# Side-chain swaps in an antibody Fv against a Bacteroidota Kazal-like domain-containing protein

The target was a Kazal-like domain-containing protein from Bacteroidota.

Target sequence: MKKISAVFILLSIITFSSCSKYKNDGCIDEKRIKENAPCNKMLLPVCGCNGKTYGNACVAENAGVLSWKEGKCN

Starting Fv, with the heavy and light chains each numbered sequentially: VH: EVQLVESGGGLVQPKGSLKLSCAASGFTFKKYSMNWVRQAPGKGLEWVARILSYRNDYATYYADSVKDRFTISRDDSQSMLYLQMNNLKTEDTAMYYCVRSEKYILFFGVVTVLAYWGQGTLVTVSA VL: DIQMTQSTSSLSASLGDRVTISCRASQDIYNFLNWYQQKPDGTVKVLIYYANNLHSGVPSRFSGSGSGTDYSLTISNLEQEDIATYFCQQSSGGYATFGGGTKLEIK

A model of the two together, with the target as the first chain:
Amino acid sequence: MKKISAVFILLSIITFSSCSKYKNDGCIDEKRIKENAPCNKMLLPVCGCNGKTYGNACVAENAGVLSWKEGKCN
Amino acid sequence: EVQLVESGGGLVQPKGSLKLSCAASGFTFKKYSMNWVRQAPGKGLEWVARILSYRNDYATYYADSVKDRFTISRDDSQSMLYLQMNNLKTEDTAMYYCVRSEKYILFFGVVTVLAYWGQGTLVTVSA
Amino acid sequence: DIQMTQSTSSLSASLGDRVTISCRASQDIYNFLNWYQQKPDGTVKVLIYYANNLHSGVPSRFSGSGSGTDYSLTISNLEQEDIATYFCQQSSGGYATFGGGTKLEIK
Repeated sequence: MKKISAVFILLSIITFSSCSKYKNDGCIDEKRIKENAPCNKMLLPVCGCNGKTYGNACVAENAGVLSWKEGKCN
Repeated sequence: EVQLVESGGGLVQPKGSLKLSCAASGFTFKKYSMNWVRQAPGKGLEWVARILSYRNDYATYYADSVKDRFTISRDDSQSMLYLQMNNLKTEDTAMYYCVRSEKYILFFGVVTVLAYWGQGTLVTVSA
Repeated sequence: DIQMTQSTSSLSASLGDRVTISCRASQDIYNFLNWYQQKPDGTVKVLIYYANNLHSGVPSRFSGSGSGTDYSLTISNLEQEDIATYFCQQSSGGYATFGGGTKLEIK
């Protein structure tokens, strides 16, 4: 019982430490955010990897979104 | 519960220097862009400087009127914002406000606003 | 450098009136335009952001409009508490510029 608990605790600690590099759900890179930057107003919606719909790819890119698909999110 | 308290204002001669401070509380200071905005007596608002969060490498921006004379800085461990003012001029006489930015991600844009303001500290530059 | 002009520096109106305050940019600012209210005691609040979005807690009698270089703030059904100076403010990247302000008085 105690030996299994010790191994589980160590694995939890290692996993927590290994995940500290990125603090955005893997979809948003805050260093890429471009505040107050113009995009055209062409309505070509995209669905970001975070499940949020953006008016076009330029807005998604300025929001720091790392990947998206054409079309609105469902 | 957001509080911003400026200090360090006072009377200073032209070509002198002064350092302003802003103590922040009630929020996670390191996550927000911070600004100084000033208002000369009887005049309008003038944005002075901005410093971004640690996630944006503390990038700084200055109004042309203060560029190369003023330096904005921050200490995230103490939740403090600073404005070092050098080579002061009479036109720098103003109430100086500490201001926290807010960021909104909208359908057609990523925008910032000057959302939370302190009470200000008065700087008088007089010969 | 982007310059912001509020051509009317002061404006007088009656309670219940509709008031429109204008703001003009020296170039296209792509709706990156915010409106602020400064009360006589010096306190400043955000009213409108991104040309026409109402900020949280702001009464619906405030509205913003415009595009390109020409923007407006409209106050419908003017109330005593609306005595203030109103500023437009554009943003470009990390930079910001205020207009000169429009002082609103109630006669």

All structures and outcomes below were computed rather than measured, and real binding may differ.

## Round 1: heavy K103Y and V110G, light F32V and Y50R

In the starting design, heavy Lys103 lay against target Ile33 and Glu35. Heavy Val110 packed against target Glu35, Asn62 and Ala63 and formed a main-chain hydrogen bond with Asn36. Light Phe32 covered target Asn36, Ala37 and Pro38, while light Tyr50 only grazed target Lys41.

Together, the swaps were predicted to be severely damaging, and the starting design remained the incumbent. The variant could not be placed reliably on the target. Glycine and valine probably removed packing surface around target Asn36, though no single swap could be blamed.

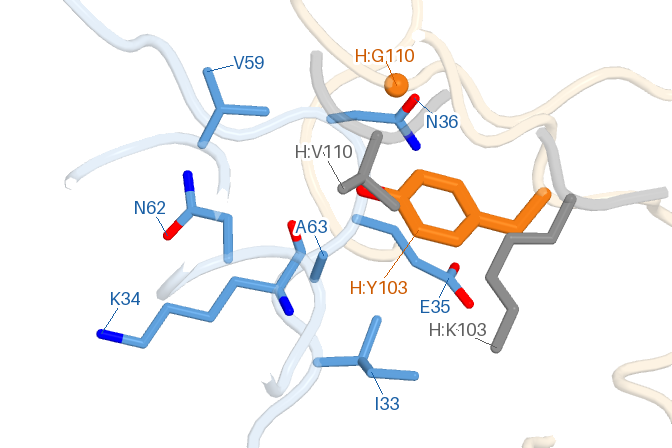
Heavy K103Y and V110G laid onto the earlier design's pose near target Ile33, Glu35, Asn36, Asn62 and Ala63, with old side chains in gray, new ones in orange and target residues in blue. Throughout, dashed lines are the polar contacts of just the one model drawn; the discussion ignores those that don't recur across predictions.

## Round 2: heavy K103I and F107N, light F32Y and Y50Q

Heavy Lys103, light Phe32 and light Tyr50 were changed again, this time with heavy Phe107. That CDR-H3 residue rested on target Leu43, Tyr54 and Gly55, and its backbone hydrogen-bonded to that of Gly55.

This variant was expected to be a much weaker binder and was dropped. Its position on the target was too uncertain to assign contacts. A small polar asparagine would cover a hydrophobic patch poorly, which made heavy F107N a plausible contributor, but its effect was not isolated.

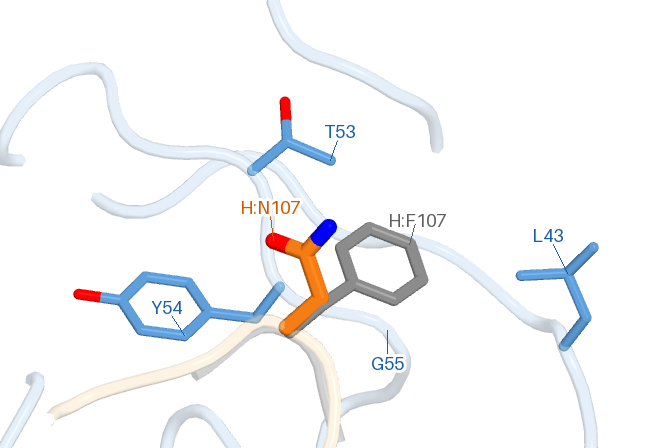
Heavy F107N laid onto the earlier design's pose, beside target Leu43, Thr53, Tyr54 and Gly55.

## Round 3: heavy F108I

Heavy Phe108, in CDR-H3, packed against target Lys41 and Gly55. Replacing it with isoleucine was predicted to be damaging, so the phenylalanine stayed.

Heavy Ile108 made only marginal contact with target Val59, and heavy Lys103 also lost its packing against target Glu35. Hydrophobicity alone seemed insufficient here. A flat ring can lie across a glycine and the aliphatic part of a lysine, which the shorter, branched side chain apparently could not reach.

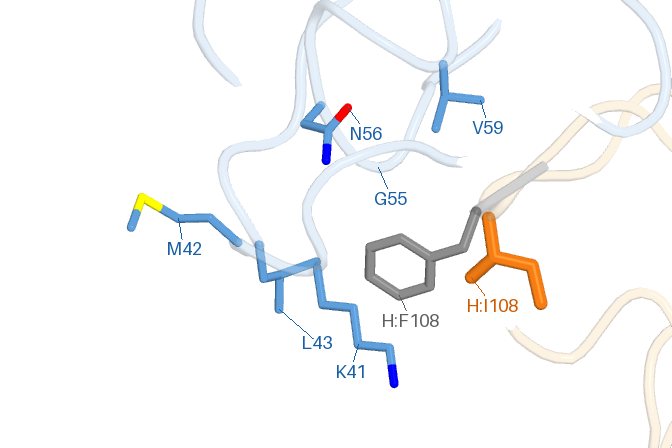
Heavy F108I among target Lys41, Leu43, Gly55 and Val59.

## Round 4: light G93A

Light Gly93, in CDR-L3, hydrogen-bonded through its backbone to both the main chain and the side chain of target Asn36. Alanine was predicted to be tolerated without any clear gain, and the incumbent was kept.

Light Ala93 preserved the same bonds. Because these used the binder's backbone, an added methyl group presumably mattered little as long as the loop held its shape.

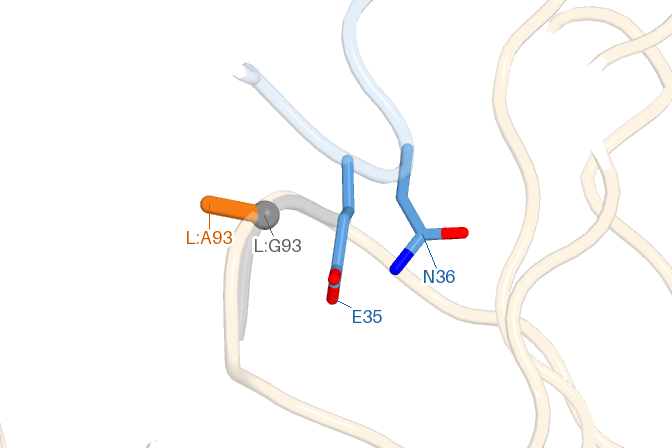
Light G93A next to target Glu35 and Asn36.

## Round 5: heavy G109A

Heavy Gly109, in CDR-H3, was only just in contact with target Val59. The alanine variant was expected to be a stronger binder and became the incumbent.

Heavy Ala109 still only brushed target Val59, so the contacts did not explain the gain. Alanine allows fewer backbone conformations than glycine and may have steadied the loop between heavy Phe108 and Val110.

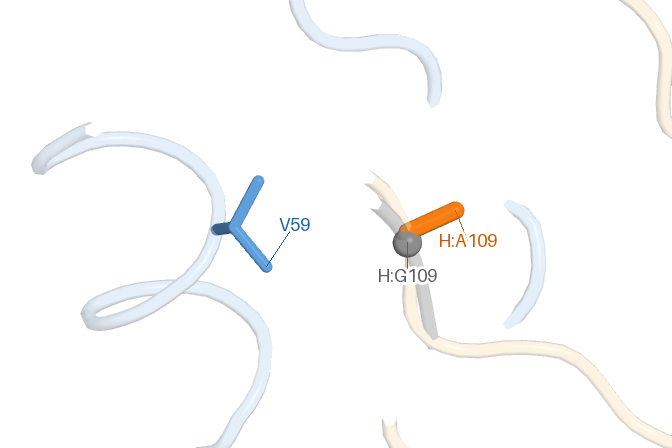
Heavy G109A beside target Val59.

## Round 6: light Y30F

Light Tyr30, in CDR-L1, packed against target Pro38. Removing its hydroxyl group left predicted binding essentially unchanged, and the swap was not carried forward.

Light Phe30 sat on the same proline. Aromatic rings stack well against proline, and the ring appeared to supply this contact without help from the hydroxyl.

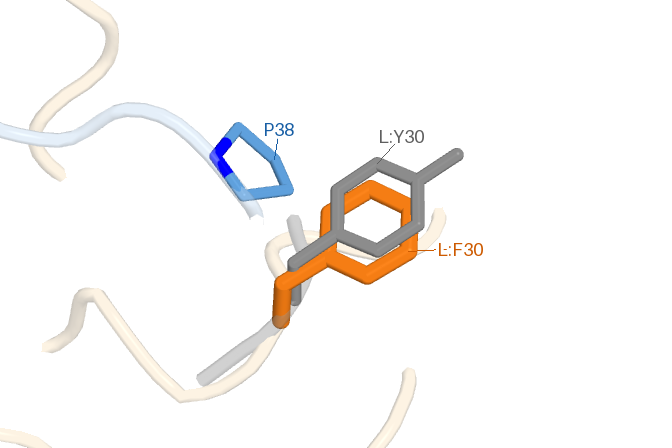
Light Y30F with target Pro38.

## Round 7: heavy R55N and F107E, light Y30D and S91N

Heavy Arg55, in CDR-H2, packed against target Glu30 and formed a salt bridge with it. Heavy Phe107 covered target Leu43, Tyr54 and Gly55, light Tyr30 lay on target Pro38, and light Ser91 touched target Asn36. The prediction for the combination was heavily damaging, and the incumbent stood.

Heavy Asn55 kept its packing on target Glu30 but traded the salt bridge for a hydrogen bond. Heavy Glu107 retained only the main-chain bond to target Gly55. Light Asp30 left target Pro38 and paired with Lys41, and light Asn91 hydrogen-bonded to target Asn36. Elsewhere, heavy Asn56 moved its hydrogen bond from the backbone of target Glu30 to that of Ile33. Hydrogen bonds from heavy Ile105 to target Lys52 and from light Gly93 to the target Asn36 side chain were lost. The new polar contacts probably could not make up for these losses and the missing aromatic packing.

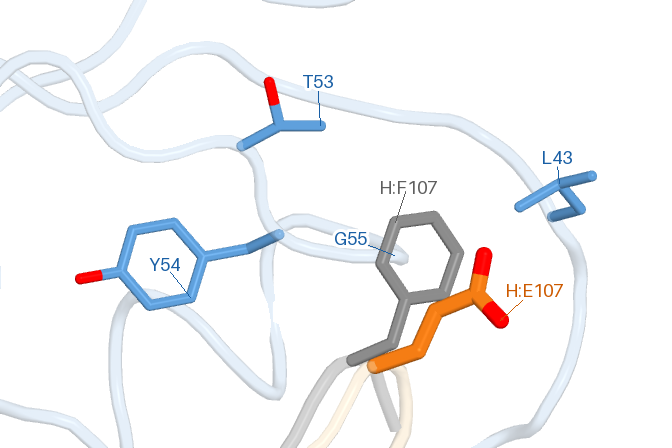
Heavy F107E facing target Leu43, Thr53, Tyr54 and Gly55.

## Round 8: heavy I105Y

Heavy Ile105, in CDR-H3, packed against target Tyr54 and Ala63, with a backbone hydrogen bond to Lys52. Tyrosine was predicted to be tolerated but no better, so isoleucine was retained.

Heavy Tyr105 kept the bond and the contact with target Ala63, while exchanging Tyr54 for Ile33. Heavy Arg50 and Lys103 also gained salt bridges to target Glu35. The gains and the lost packing may have roughly cancelled.

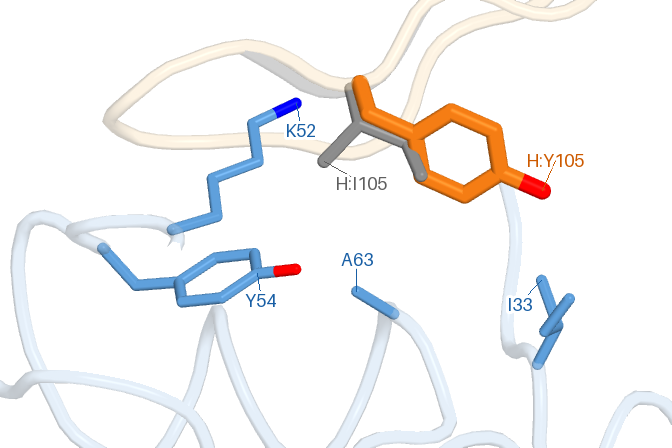
Heavy I105Y among target Ile33, Lys52, Tyr54 and Ala63.

## Round 9: heavy V110R

In the incumbent, heavy Val110 sat against target Asn62 and Ala63 and shared a main-chain hydrogen bond with Asn36. With arginine there, the Fv was expected to be a far weaker binder, and the swap was discarded.

No dependable model of the complex emerged. The site probably lacked room for a long, charged side chain. Since the glycine variant of round 1 had also fared badly, albeit with other swaps, a compact hydrophobic residue seemed the best fit.

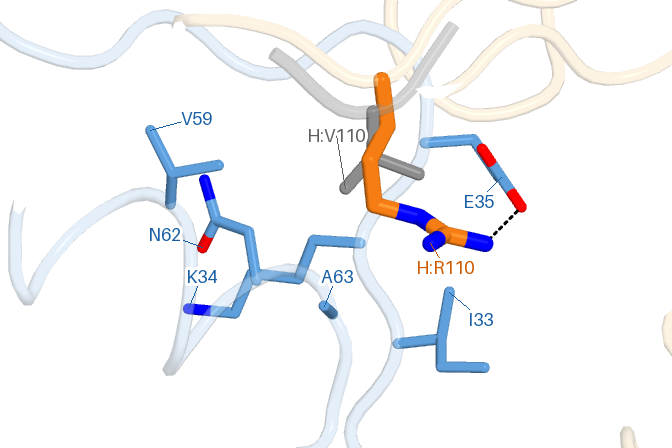
Heavy V110R near target Ile33, Glu35, Val59, Asn62 and Ala63.

## Round 10: heavy V111Y

Heavy Val111, in CDR-H3, made only glancing contact with target Asn36. The swap to tyrosine was predicted to be damaging and was not kept.

Heavy Tyr111 did pack against target Asn36, so lost contact did not account for the result. The bulky ring may have crowded a residue already held by heavy Val110, heavy Thr112 and the light chain.

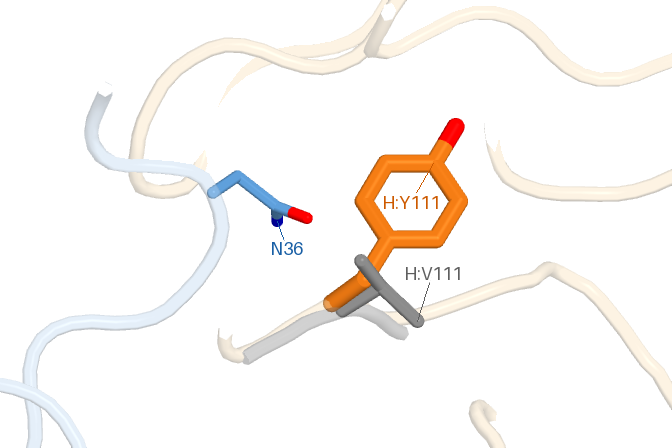
Heavy V111Y next to target Asn36.

## Round 11: heavy S53K

Heavy Ser53, in CDR-H2, had no consistent contact with the target. Lysine was predicted to be advantageous, and this variant, which also carried heavy G109A, became the incumbent.

Heavy Lys53 formed a salt bridge with target Glu30, while heavy Arg55 lost its own bridge to that residue. Heavy Arg50 gained one with target Glu35. The longer, positively charged side chain likely suited this acidic part of the target, although the benefit could have come partly from the rearrangement around it.

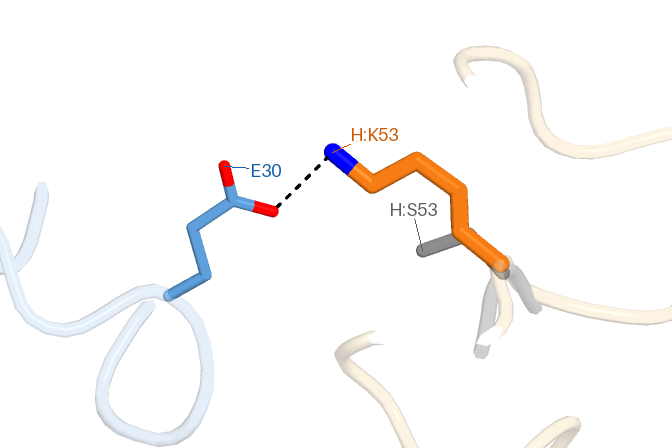
Heavy S53K with target Glu30.

## Round 12: heavy K103I

By this stage heavy Lys103 only skimmed target Ile33 and Glu35. Taken alone, isoleucine was predicted to be tolerated, with no clear change, and the incumbent was retained.

Heavy Ile103 touched target Glu35 lightly. Heavy Arg55 regained its salt bridge to target Glu30, heavy Thr112 exchanged packing on target Glu35 for a hydrogen bond, and heavy Ile105 stopped packing on target Lys52. The positive charge at heavy position 103 thus appeared dispensable, and this swap alone was unlikely to explain round 2.

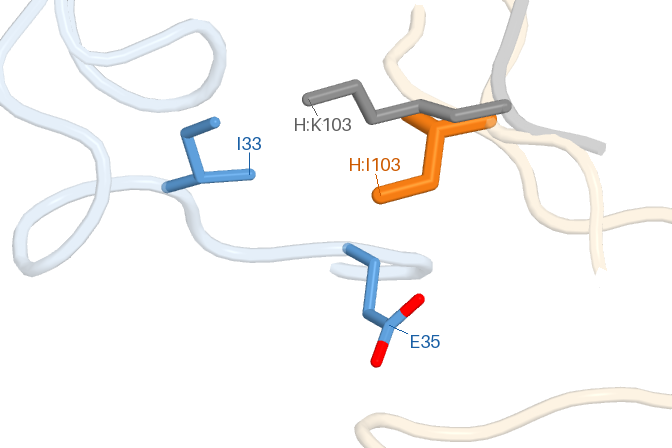
Heavy K103I beside target Ile33 and Glu35.

## Round 13: light N52D

Light Asn52, in CDR-L2, made no lasting contact with the target. The aspartate variant was expected to bind about as well as the incumbent and did not replace it.

Light Asp52 also stayed clear of the target, presumably leaving the new charge too distant from any partner to matter.

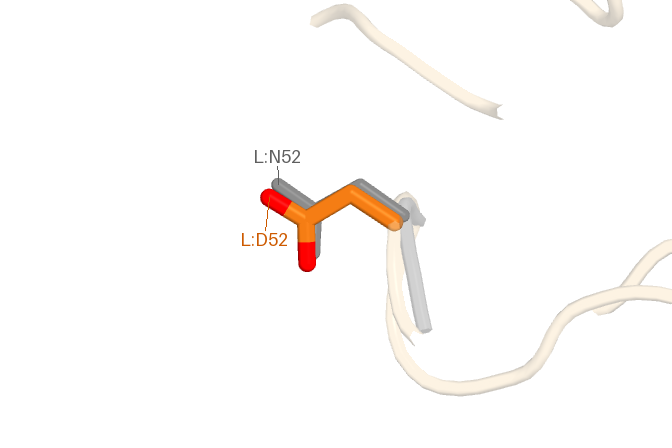
Light N52D, with no target residue close enough to be drawn.

## Round 14: heavy D57Y, I105Y and V111Q, light F32T

Heavy Asp57, in CDR-H2, formed a salt bridge with target Lys31, and heavy Ile105 packed against target Lys52, Tyr54 and Ala63. Heavy Val111 grazed target Asn36, and light Phe32 spanned target Asn36 to Pro38. A much weaker binder was expected from this set, and none of it was carried forward.

Heavy Tyr57 lay against target Lys31 without the charge pairing, and heavy Tyr105 packed only on target Ala63. Heavy Gln111 and light Thr32 scarcely reached target Asn36. Heavy I105Y had been tolerated in an earlier incumbent, so the lost salt bridge and light-chain ring were likelier causes, though neither was tested alone.

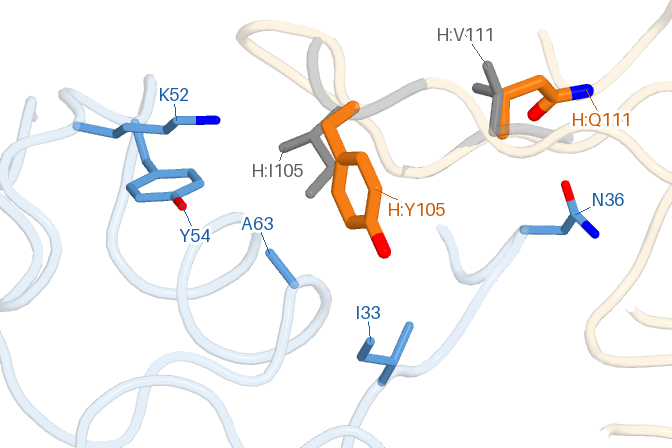
Heavy I105Y and V111Q with target Ile33, Asn36, Lys52, Tyr54 and Ala63.

## Round 15: light S91R

Light Ser91, in CDR-L3, packed against target Asn36. Arginine was predicted to be tolerated but neutral, and serine was kept.

Light Arg91 packed against the same residue and gained no salt bridge. Its flexible side chain may have found space without finding a useful partner.

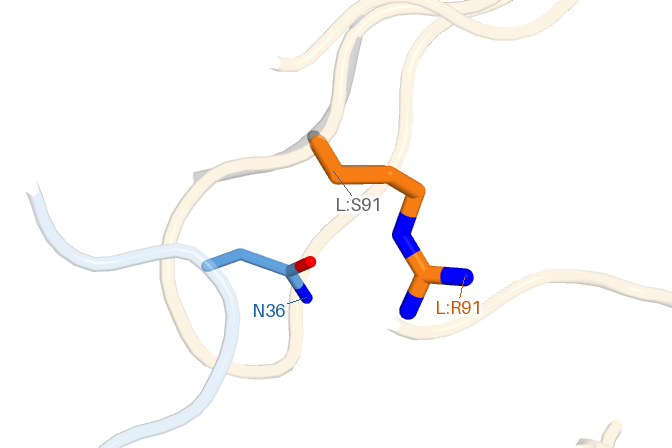
Light S91R beside target Asn36.

## Round 16: heavy N56K, K103I and V111T, light N31D

Heavy Asn56, in CDR-H2, hydrogen-bonded to the backbone of target Glu30. The other residues had only faint contacts: heavy Lys103 with target Ile33 and Glu35, heavy Val111 with target Asn36, and light Asn31 with target Lys41. The combination was predicted to be advantageous and became the incumbent.

Heavy Lys56 hydrogen-bonded to the backbone of target Lys31 and Ile33 and packed against Lys31. Heavy Ile103 packed on target Glu35, heavy Thr111 hydrogen-bonded to target Asn36, and light Asp31 formed a salt bridge with target Lys41. Heavy Ile105 lost its packing on target Lys52.

Threonine is close to valine in size, so it probably supplied a hydrogen bond without the bulk of tyrosine or the length of glutamine. Heavy K103I had been neutral alone, which suggested that the gain depended on the other swaps, but their shares could not be separated.

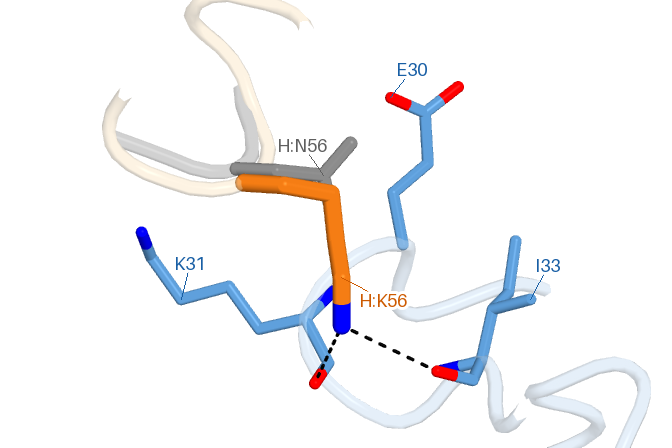
Heavy N56K with target Glu30, Lys31 and Ile33.

## The final design

The best design overall came from round 16 and carried heavy S53K, N56K, K103I, G109A and V111T with light N31D. Its interface was modelled with confidence, and it was expected to be a far stronger binder than the starting Fv.

Final sequence: VH: EVQLVESGGGLVQPKGSLKLSCAASGFTFKKYSMNWVRQAPGKGLEWVARILKYRKDYATYYADSVKDRFTISRDDSQSMLYLQMNNLKTEDTAMYYCVRSEIYILFFAVTTVLAYWGQGTLVTVSA VL: DIQMTQSTSSLSASLGDRVTISCRASQDIYDFLNWYQQKPDGTVKVLIYYANNLHSGVPSRFSGSGSGTDYSLTISNLEQEDIATYFCQQSSGGYATFGGGTKLEIK

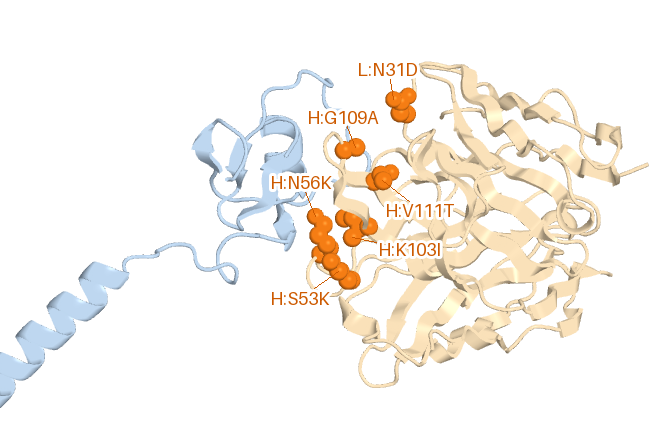
The whole final complex, with the target in pale blue, the binder in pale orange and side chains that differ from the start as orange spheres.

## What the predictions favored

CDR-H3 carried the hydrophobic part of the interface. The predictions favored aromatic rings at heavy 107 and 108 over target Lys41, Leu43, Tyr54 and Gly55, and a compact valine at heavy 110 against target Asn62 and Ala63. Heavy 105 accepted isoleucine or tyrosine, and alanine was preferred to glycine at heavy 109.

Target Asn36 was best served by backbone hydrogen bonds from heavy Val110, heavy Thr112 and light Gly93, with small polar side chains at heavy 111 and 112. Rings at light 30 and 32 covered target Pro38. Light 30 accepted phenylalanine or tyrosine, whereas light Phe32 was replaced only in combinations that fared badly.

The favored charges complemented the target. Heavy Lys53 and Arg50 paired with target Glu30 and Glu35, heavy Asp57 and light Asp31 paired with target Lys31 and Lys41, and heavy Lys56 reached the target backbone nearby.

The predictions argued against arginine at heavy 110, tyrosine at heavy 111, isoleucine at heavy 108, and combinations that traded interface rings for small or polar residues. Added charges without a partner brought no predicted benefit.